# Reading a nanobody–cupin interface, mutation by mutation

The starting design is a 112-residue nanobody that meets a cupin from Lysobacter with all three CDR loops and part of its framework. All structures and outcomes here are computed, with each effect judged by comparing predicted interfaces rather than by experiment.

Target sequence: MSATVLRGAGYTAERAWGSTVVATFGDIEASVHWTDAGYPWHVNDGDELFVVLAGTVDMHWRRPGDPVQVATLEAGDLWSGKAGIEHRAVPRGQARVLVMETPFADTLVDAG

Starting nanobody: EVQLVESGGGLVQAGGSLRLSCVASGITDTNYAMAWYRQPPGNERDWVATIYRDRTKYADSVKGRFTVSRDNAKNTLYLQMNSLEPEDTATYYCWDKGYPIWGQGTLVTVSS

Predicted structure:
């Protein structure tokens, strides 16, 4: 029952995609992640908001069966993915991101 | 280093039960989701169940028959499998969402 400050651009974790929850809104968790490695292709059963706090992230996404789309995200850029969109985030070096999603939503998929 | 070791597989008749275990070592942060996947002979790995904190989610094909649980004090993930069917025959793997590592798997064979 207080306020806290997390300096997201400097956040680190003991392994890639390590995170800490910074807020909860009903079933949605907002968490800050650190990573230096790509995440495998996966799909969420809910929407996801992905915000780059520091570094550069190549976001790859597709509807099942469609060609892959790619966008390079810099600090301050946001990616908004609807439920069912397959995606894979790949940092260039280290990145820190804020993710808002239901916390157990994702399922790995085969490489497309 | 993080290691995942699955156990508890074996041969069981249809309608029977098995309890699988996955011991995770080298993990000091249990705030990561963990999951069970299975790979039927000659097929791709399929998602089975995920647990994150006190929340669980299941593939439709196993709902009501399988239960995933976690003992953080023992750093162990469990899968209780009831009402087994021949279609459940597969090598079962545990997986740590925060780092793309797989255990060696444990074979479950369900005979008719």
């Amino acid at each position: 029952m207080s306020a806290t400050v997390l300096r997201g651009a400097g956040y680190t974790a003991e392994r890639a995609w390590g995170s800490t929850v910074v807020a909860t809104f009903g079933d949605i968790e907002a968490s800050v992640h650190w990573t230096d490695a790509g995440y495998p292709w996966h799909v969420n059963d809910g929407d996801e908001l992905f915000v780059v706090l520091a570094g550069t992230v190549d976001m790859h996404w597709r509807r099942p069966g469609d060609p892959v789309q790619v966008a390079t995200l810099e600090a301050g850029d946001l990616w908004s993915g609807k439920a069912g969109i397959e995606h894979r985030a790949v940092p260039r070096g280290q990145a820190r991101v804020l993710v808002m999603e239901t916390p157990f939503a994702d399922t790995l998929v085969d490489a497309g | 280093e993080v290691q995942l070791v699955e156990s508890g597989g074996g041969l069981v008749q249809a309608g029977g039960s098995l309890r699988l275990s996955c011991v995770a070592s080298g993990i000091t942060d249990t705030n990561y989701a963990m999951a069970w996947y299975r790979q039927p002979p000659g097929n791709e790995r399929d998602w089975v169940a995920t647990i994150y904190r006190d929340r669980t989610k299941y593939a439709d094909s196993v709902k009501g028959r399988f239960t995933v649980s976690r003992d953080n004090a023992k750093n162990t993930l469990y899968l209780q499998m009831n009402s087994l069917e021949p279609e459940d025959t597969a090598t079962y793997y545990c997986w740590d969402k925060g780092y793309p590592i797989w255990g060696q798997g444990t074979l479950v064979t369900v005979s008719s």

Numbering runs sequentially along each chain, not by an antibody scheme. Mutations are always in the binder.

In CDR1, Tyr32 rests against target Arg15 and Gly18. In CDR2, Tyr52 and Arg53 engage target Glu29, while Tyr52, Arg55 and Lys57 gather around target Phe104. In CDR3, Asp96 and Lys97 form salt bridges with target Arg15 and Asp106, respectively. Trp95 joins framework Tyr37 and Trp102 against target Leu108. This design is the current lead until a variant surpasses it.

## Trial 1: Thr50Ile, Tyr52Gly, Gly98Ser

With isoleucine in place of Thr50, glycine in place of Tyr52 and serine in place of Gly98, predicted binding underperforms the current lead. The variant cannot be placed reliably. Glycine removes a ring that lay against target Pro103 and Phe104 and hydrogen-bonded to Glu29, but that loss is not tested separately.

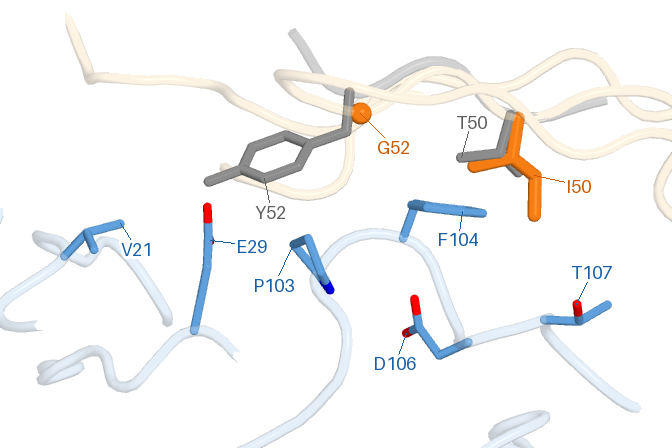
Tyr52Gly and Thr50Ile overlaid on the earlier pose near target Glu29, Pro103 and Phe104, with old side chains gray, new ones orange and target residues blue. Only one of the repeated predictions is pictured each time, with dashes for its possible hydrogen bonds; only those that persist from model to model count as bonds in the text.

## Trial 2: Thr50Ser, Thr56Leu, Asp96Gly

Given serine in place of Thr50, leucine in place of Thr56 and glycine in place of Asp96, the variant loses on predicted affinity. Its pose is uncertain. Both threonines only grazed target Phe104, and glycine cannot keep the salt bridge to target Arg15. Which change matters is unresolved.

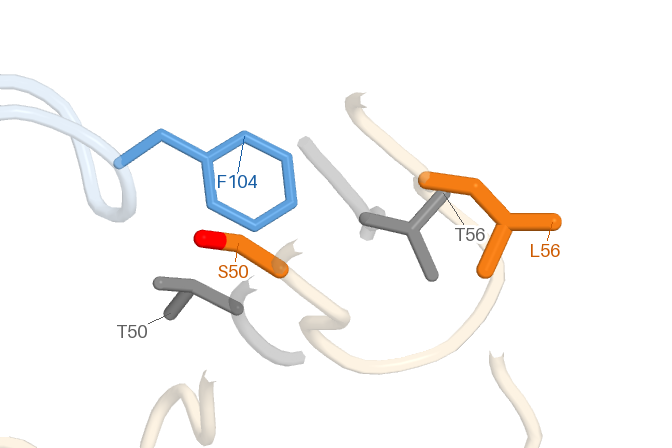
Thr50Ser and Thr56Leu beside target Phe104.

## Trial 3: Thr50Gln, Asp96Ser

By the model's reckoning, glutamine in place of Thr50 and serine in place of Asp96 give about as good a binder as the current lead. The longer glutamine reaches target Phe104, while serine gives up target Arg15. That salt bridge therefore seems dispensable, at least in this combination.

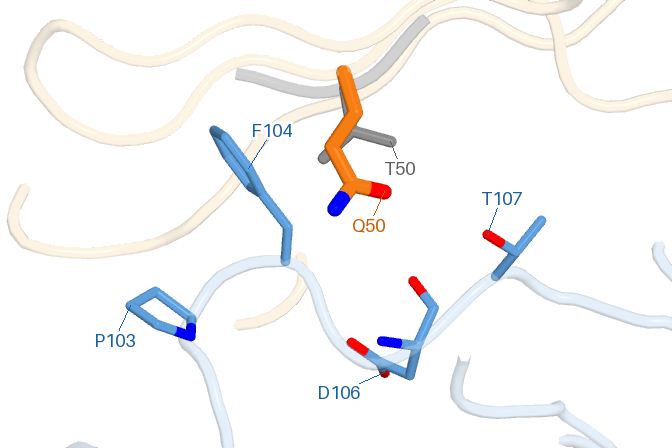
Thr50Gln near target Pro103, Phe104, Asp106 and Thr107.

## Trial 4: Tyr32Asp, Arg55Leu

With aspartate in place of Tyr32 and leucine in place of Arg55, predicted binding holds roughly steady. Aspartate loses the tyrosine's contacts with target Arg15 and Gly18, and merely brushes Ser19. Leucine keeps contact with target Phe104, suggesting that a hydrocarbon surface suffices at position 55 in this pose.

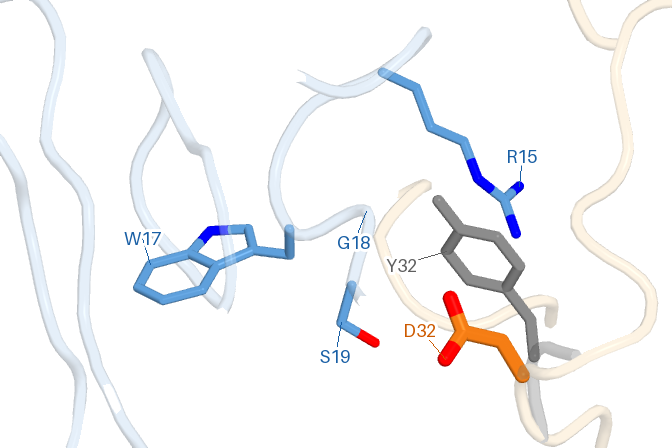
Tyr32Asp near target Arg15, Trp17, Gly18 and Ser19.

## Trial 5: Ile27Lys, Asp96Pro

The variant with lysine in place of Ile27 and proline in place of Asp96 is predicted to bind worse. No dependable pose emerges. Lysine may bring like charge toward target Arg15 just as the aspartate's opposite charge disappears. Proline may also distort CDR3 in a way serine did not.

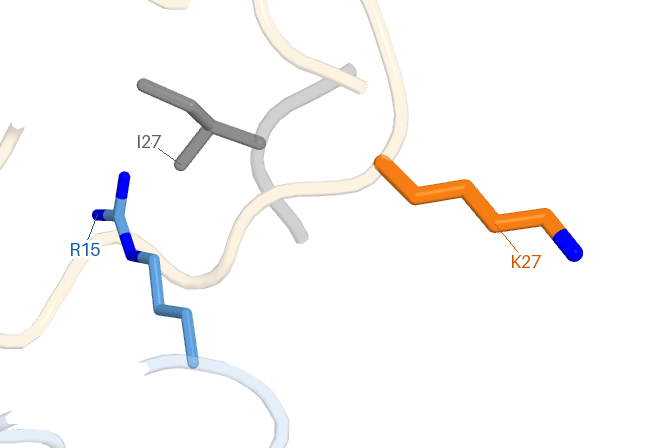
Ile27Lys overlaid on the earlier pose beside target Arg15.

## Trial 6: Tyr32Ala, Thr50Ser

With alanine in place of Tyr32 and serine in place of Thr50, predicted binding goes down, and the model settles on no clear arrangement. Alanine removes the ring that met target Arg15 and Gly18, but so did the tolerated aspartate. The contacts leave this result unexplained.

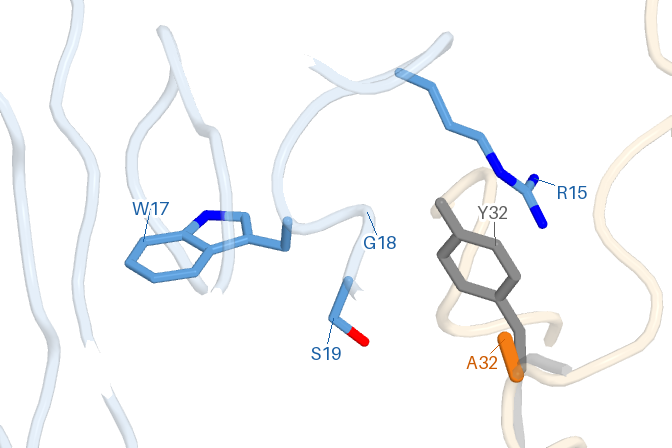
Tyr32Ala overlaid on the earlier pose near target Arg15, Trp17, Gly18 and Ser19.

## Trial 7: Tyr32Arg, Ala33Arg, Gly98Gln

With arginine in place of Tyr32, arginine in place of Ala33 and glutamine in place of Gly98, predicted binding far outperforms the current lead. This variant becomes the lead, and all three mutations carry forward.

Ala33 had no stable contact. Arg33 forms salt bridges with target Glu29 and Glu101 and hydrogen-bonds to the backbone of Thr102 and Pro103. A long, cationic hydrogen-bond donor suits this cluster of oxygen atoms. Gln98 bonds through its backbone to target Ser19, whereas Arg32 finds no lasting partner.

The pose also shifts. Binder Arg55 gains target Asp27, Pro100 meets target Trp17, and Gln39 bonds to target Gly112, while binder Arg53 and Lys57 lose their salt bridges. The gain belongs to the whole combination.

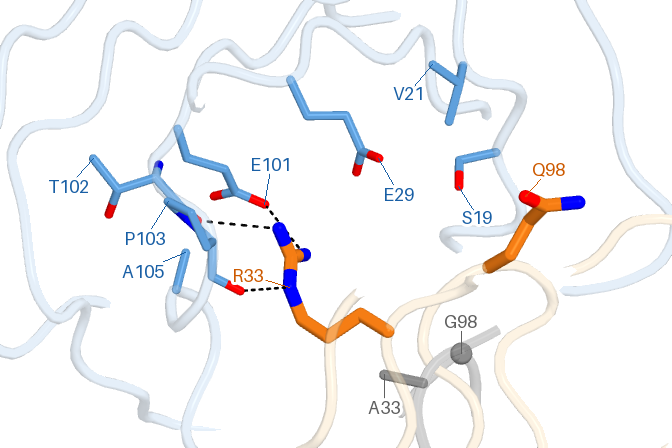
Ala33Arg and Gly98Gln with target Ser19, Glu29, Glu101, Thr102 and Pro103.

## Trial 8: Thr56His, Ile101Ser

Given histidine in place of Thr56 and serine in place of Ile101, the variant loses heavily on predicted affinity. It has no trustworthy pose. The original residues made only glancing contact with target Phe104 and Arg15, respectively, too little to explain so large a drop.

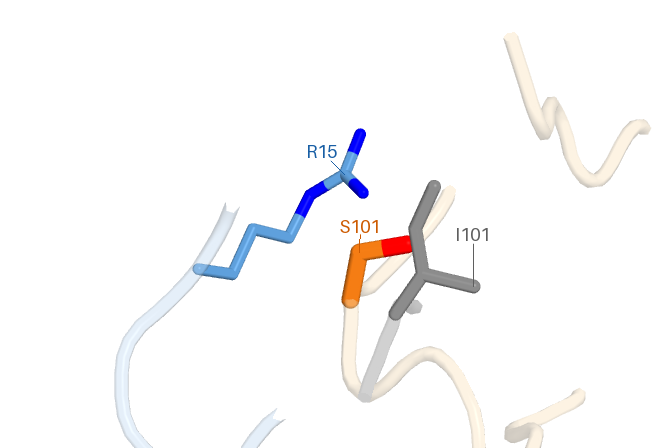
Ile101Ser overlaid on the earlier pose beside target Arg15.

## Trial 9: Arg33Leu, Thr56Val, Pro100Met

By the model's reckoning, leucine in place of Arg33, valine in place of Thr56 and methionine in place of Pro100 make a weaker binder. Leucine cannot reproduce the arginine's polar network, and binder Gln98 loses its bonds to target Ser19. Valine changes little. Methionine extends contact from target Trp17 to Tyr39 and Pro40, apparently without making up the deficit.

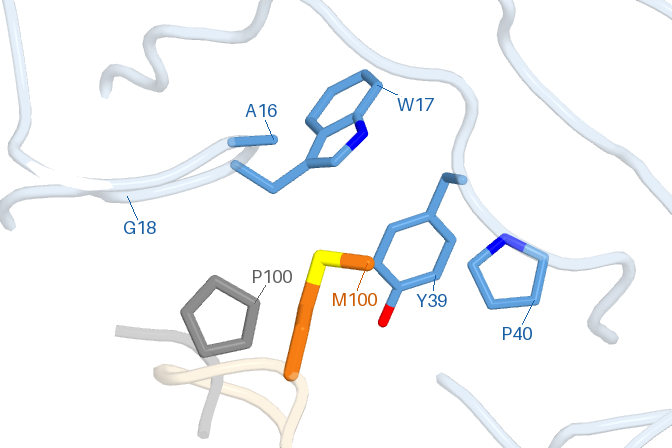
Pro100Met near target Trp17, Tyr39 and Pro40.

## Trial 10: Tyr52Lys, Arg53Ser, Trp95His

With lysine in place of Tyr52, serine in place of Arg53 and histidine in place of Trp95, predicted binding deteriorates sharply. Lysine pairs with target Glu29 but loses Pro103, and Arg53 had little contact to surrender. Histidine abandons the tryptophan's contacts with target Asp106 and Leu108, and binder Tyr37 loses its bond to Leu108. The smaller, more polar ring may leave this patch poorly filled.

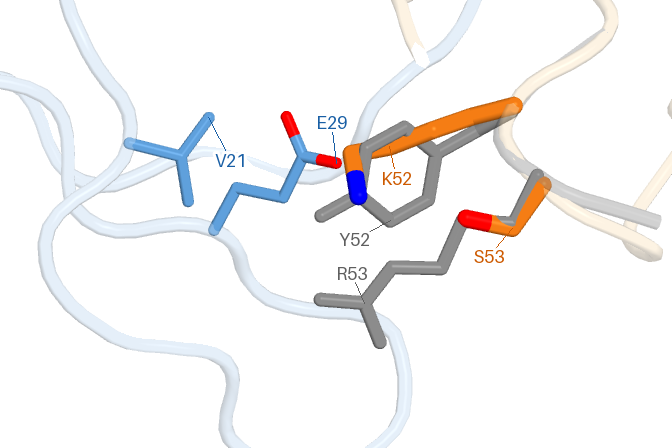
Tyr52Lys and Arg53Ser near target Val21 and Glu29, with the old binder overlaid on the new pose.

## Trial 11: Arg53Trp, Gln98Ile

The variant with tryptophan in place of Arg53 and isoleucine in place of Gln98 is predicted to bind far worse. Its placement is unreliable. Gln98 held target Ser19 through backbone atoms, which isoleucine also has, so any harm there may come from branching that alters the loop. The bulk of Trp53 is another possibility.

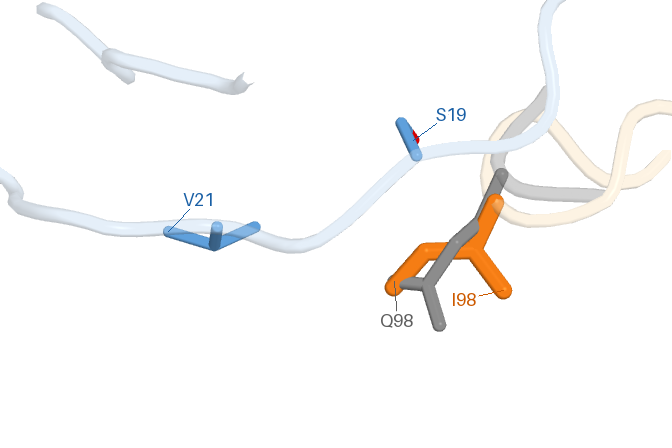
Gln98Ile near target Ser19 and Val21.

## Trial 12: Arg55Ile, Lys57Met

With isoleucine in place of Arg55 and methionine in place of Lys57, predicted binding goes down steeply. Methionine preserves contact with target Phe104. Isoleucine touches target Asp27 but cannot form the salt bridge, and it loses Pro103 and Phe104. Leucine was tolerated here before Arg55 paired with Asp27, so the charge may matter specifically in the shifted pose.

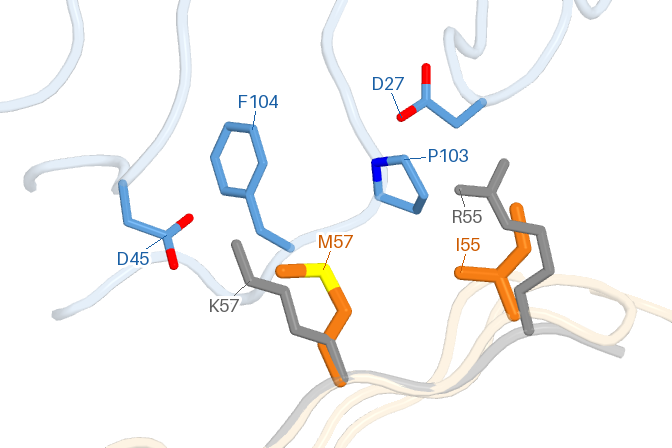
Arg55Ile and Lys57Met near target Asp27, Asp45, Pro103 and Phe104, with the old binder overlaid on the new pose.

## Trial 13: Tyr52Arg, Tyr99Asn

With arginine in place of Tyr52 and asparagine in place of Tyr99, predicted binding underperforms the current lead. Arg52 gains a salt bridge to target Glu29 and a bond to the Asp27 backbone, while position 99 stays peripheral. However, binder Arg33 loses target Thr102, and binder Gln39 and Arg45 release the target's C-terminus. Local gains may be outweighed elsewhere.

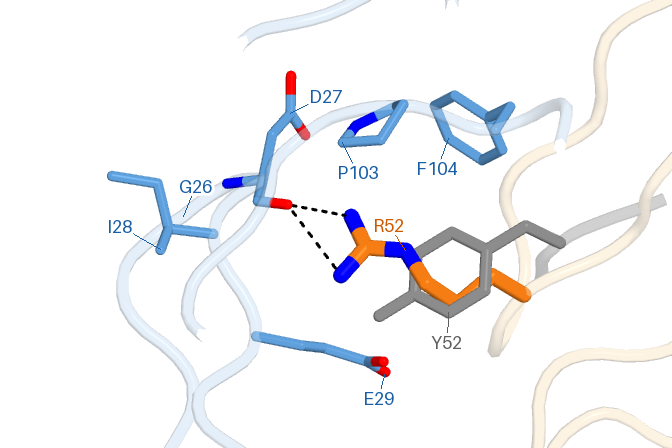
Tyr52Arg near target Asp27, Glu29, Pro103 and Phe104.

## Trial 14: Tyr52Phe, Arg55Thr, Trp95Phe

Given phenylalanine in place of Tyr52, threonine in place of Arg55 and phenylalanine in place of Trp95, the variant loses by a wide margin on predicted affinity. Phe52 keeps its ring contacts but lacks the hydroxyl that bonded to target Glu29. Thr55 forfeits the salt bridge to target Asp27, and both Phe95 and binder Tyr37 lose target Leu108. Each loss could contribute.

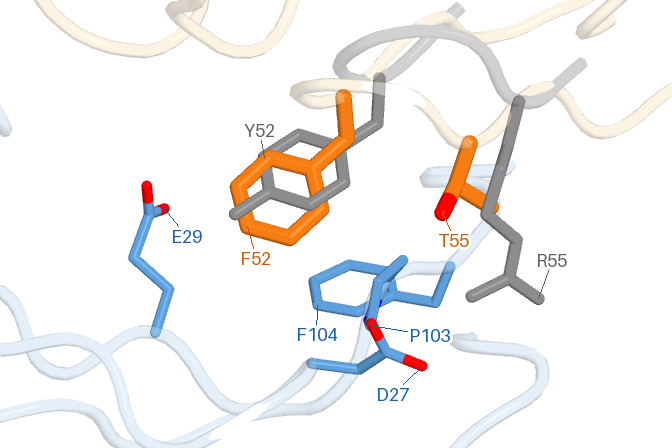
Tyr52Phe and Arg55Thr near target Asp27, Glu29, Pro103 and Phe104.

## Trial 15: Tyr52Ala, Lys57Asp, Tyr99Arg

By the model's reckoning, alanine in place of Tyr52, aspartate in place of Lys57 and arginine in place of Tyr99 roughly match the current lead. Ala52 still touches target Pro103, and binder Arg53 takes over target Glu29, which may compensate for the missing tyrosine. Asp57 retains target Phe104 despite nearing the like-charged Asp45, and Arg99 lies against target Arg15. Tyr52 thus appears replaceable in the right company.

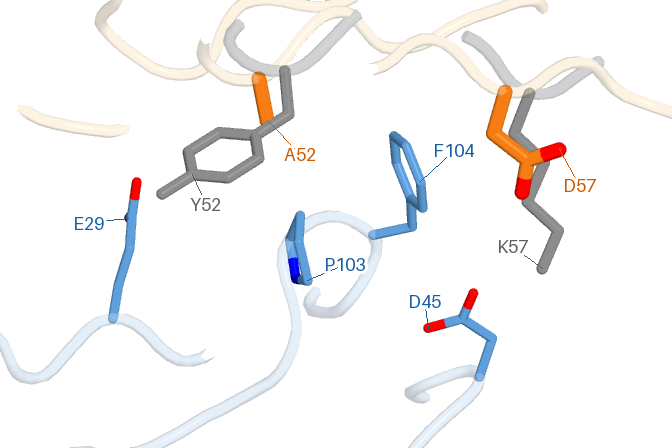
Tyr52Ala and Lys57Asp near target Glu29, Asp45, Pro103 and Phe104.

## Trial 16: Arg33Val, Lys57Asn

With valine in place of Arg33 and asparagine in place of Lys57, predicted binding deteriorates. Asparagine keeps target Phe104. Valine touches target Pro103 but supplies none of the arginine's salt bridges or hydrogen bonds. Together with the leucine variant, this suggests that hydrophobic contact is a poor substitute at position 33.

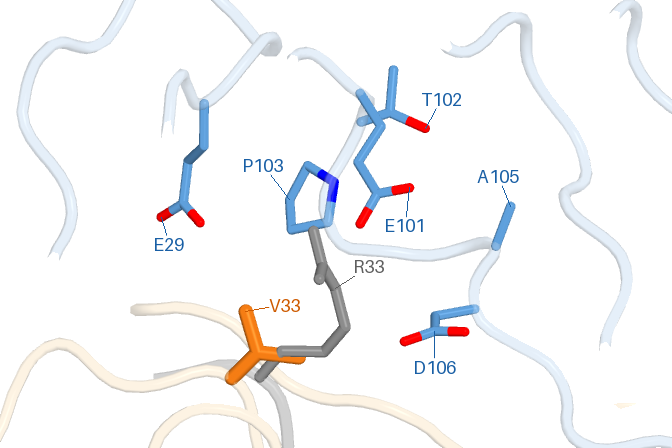
Arg33Val near target Glu29, Glu101, Thr102 and Pro103.

## Trial 17: Tyr52Ile, Trp95Leu

The variant with isoleucine in place of Tyr52 and leucine in place of Trp95 is predicted to bind far worse. Isoleucine lies against target Pro103 and Phe104 but loses Glu29. Leucine makes no stable contact, the pose moves, and binder Tyr37 again leaves target Leu108. Since position 52 can tolerate alanine, suspicion falls on losing Trp95, although it is never mutated alone.

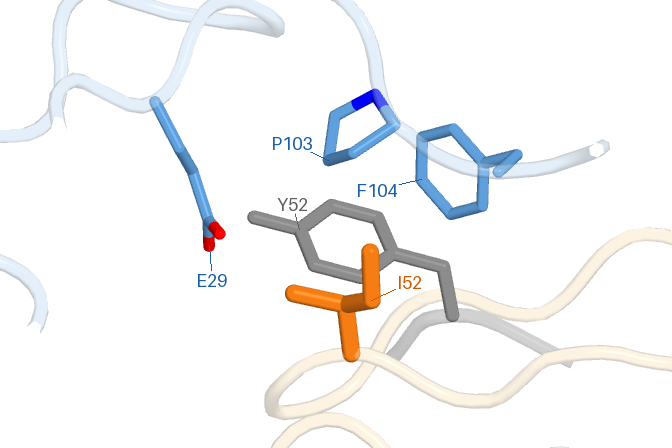
Tyr52Ile near target Glu29, Pro103 and Phe104.

## Trial 18: Lys97Pro, Tyr99Leu

With proline in place of Lys97 and leucine in place of Tyr99, predicted binding goes up, and both mutations enter the lead. Proline gives up salt bridges to target Glu101 and Asp106, and leucine, like the tyrosine, only skims the target. Between them, binder Gln98 adds close contact with target Ser19. The contacts hardly explain the gain, though proline may stiffen CDR3 in a useful shape.

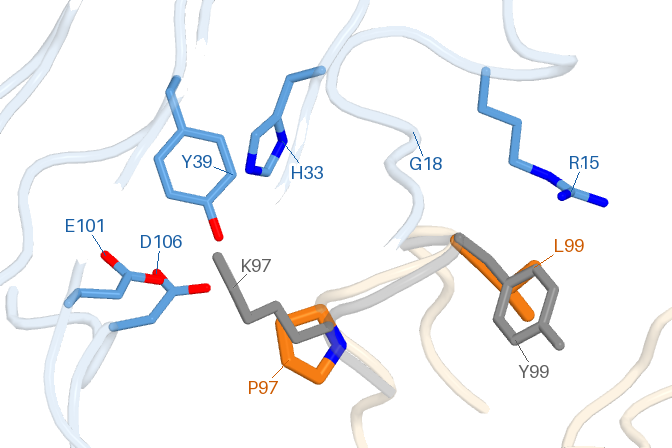
Lys97Pro and Tyr99Leu near target Arg15, Gly18, Tyr39, Glu101 and Asp106.

## The final design and what the target favors

The best design overall comes from trial 18 and carries Arg32, Arg33, Pro97, Gln98 and Leu99. It is predicted to bind far better than the start, and its interface is modelled with confidence.

Final nanobody: EVQLVESGGGLVQAGGSLRLSCVASGITDTNRRMAWYRQPPGNERDWVATIYRDRTKYADSVKGRFTVSRDNAKNTLYLQMNSLEPEDTATYYCWDPQLPIWGQGTLVTVSS

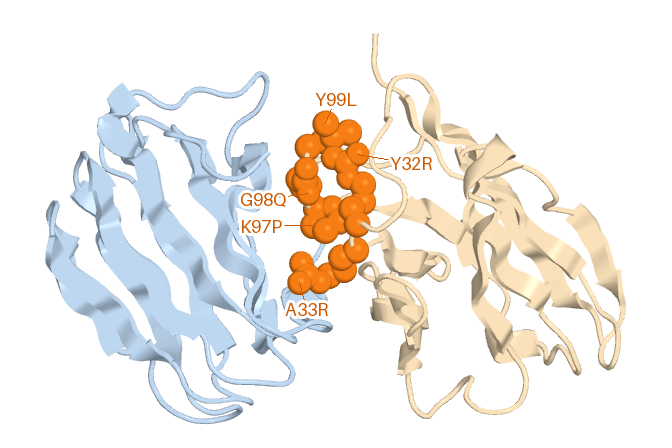
The final complex, with the target pale blue, the binder pale orange and side chains that differ from the start as orange spheres.

The predictions favor long, positive side chains at two binder positions. Arg33 pairs with target Glu101 and bonds to the backbone of Thr102, Pro103 and Ala105, while Arg55 pairs with target Asp27. They also favor a large aromatic surface against target Leu108, supplied by binder Trp95, Tyr37 and Trp102.

Binder position 98 appears to need a backbone set against target Ser19, as in the Pro97–Gln98–Leu99 loop. Tyr52 suits target Glu29 and Pro103, although another residue can take over Glu29. Position 57 reaches target Phe104 with varied side chains.

Since the mutations always come in groups, the cautions remain inferences. In this pose, the predictions argue against aliphatic residues at 33, uncharged residues at 55 and smaller residues at 95. They also discourage chasing salt bridges for their own sake, since variants that add one at position 52 fare worse, while the final design gives up those at 97.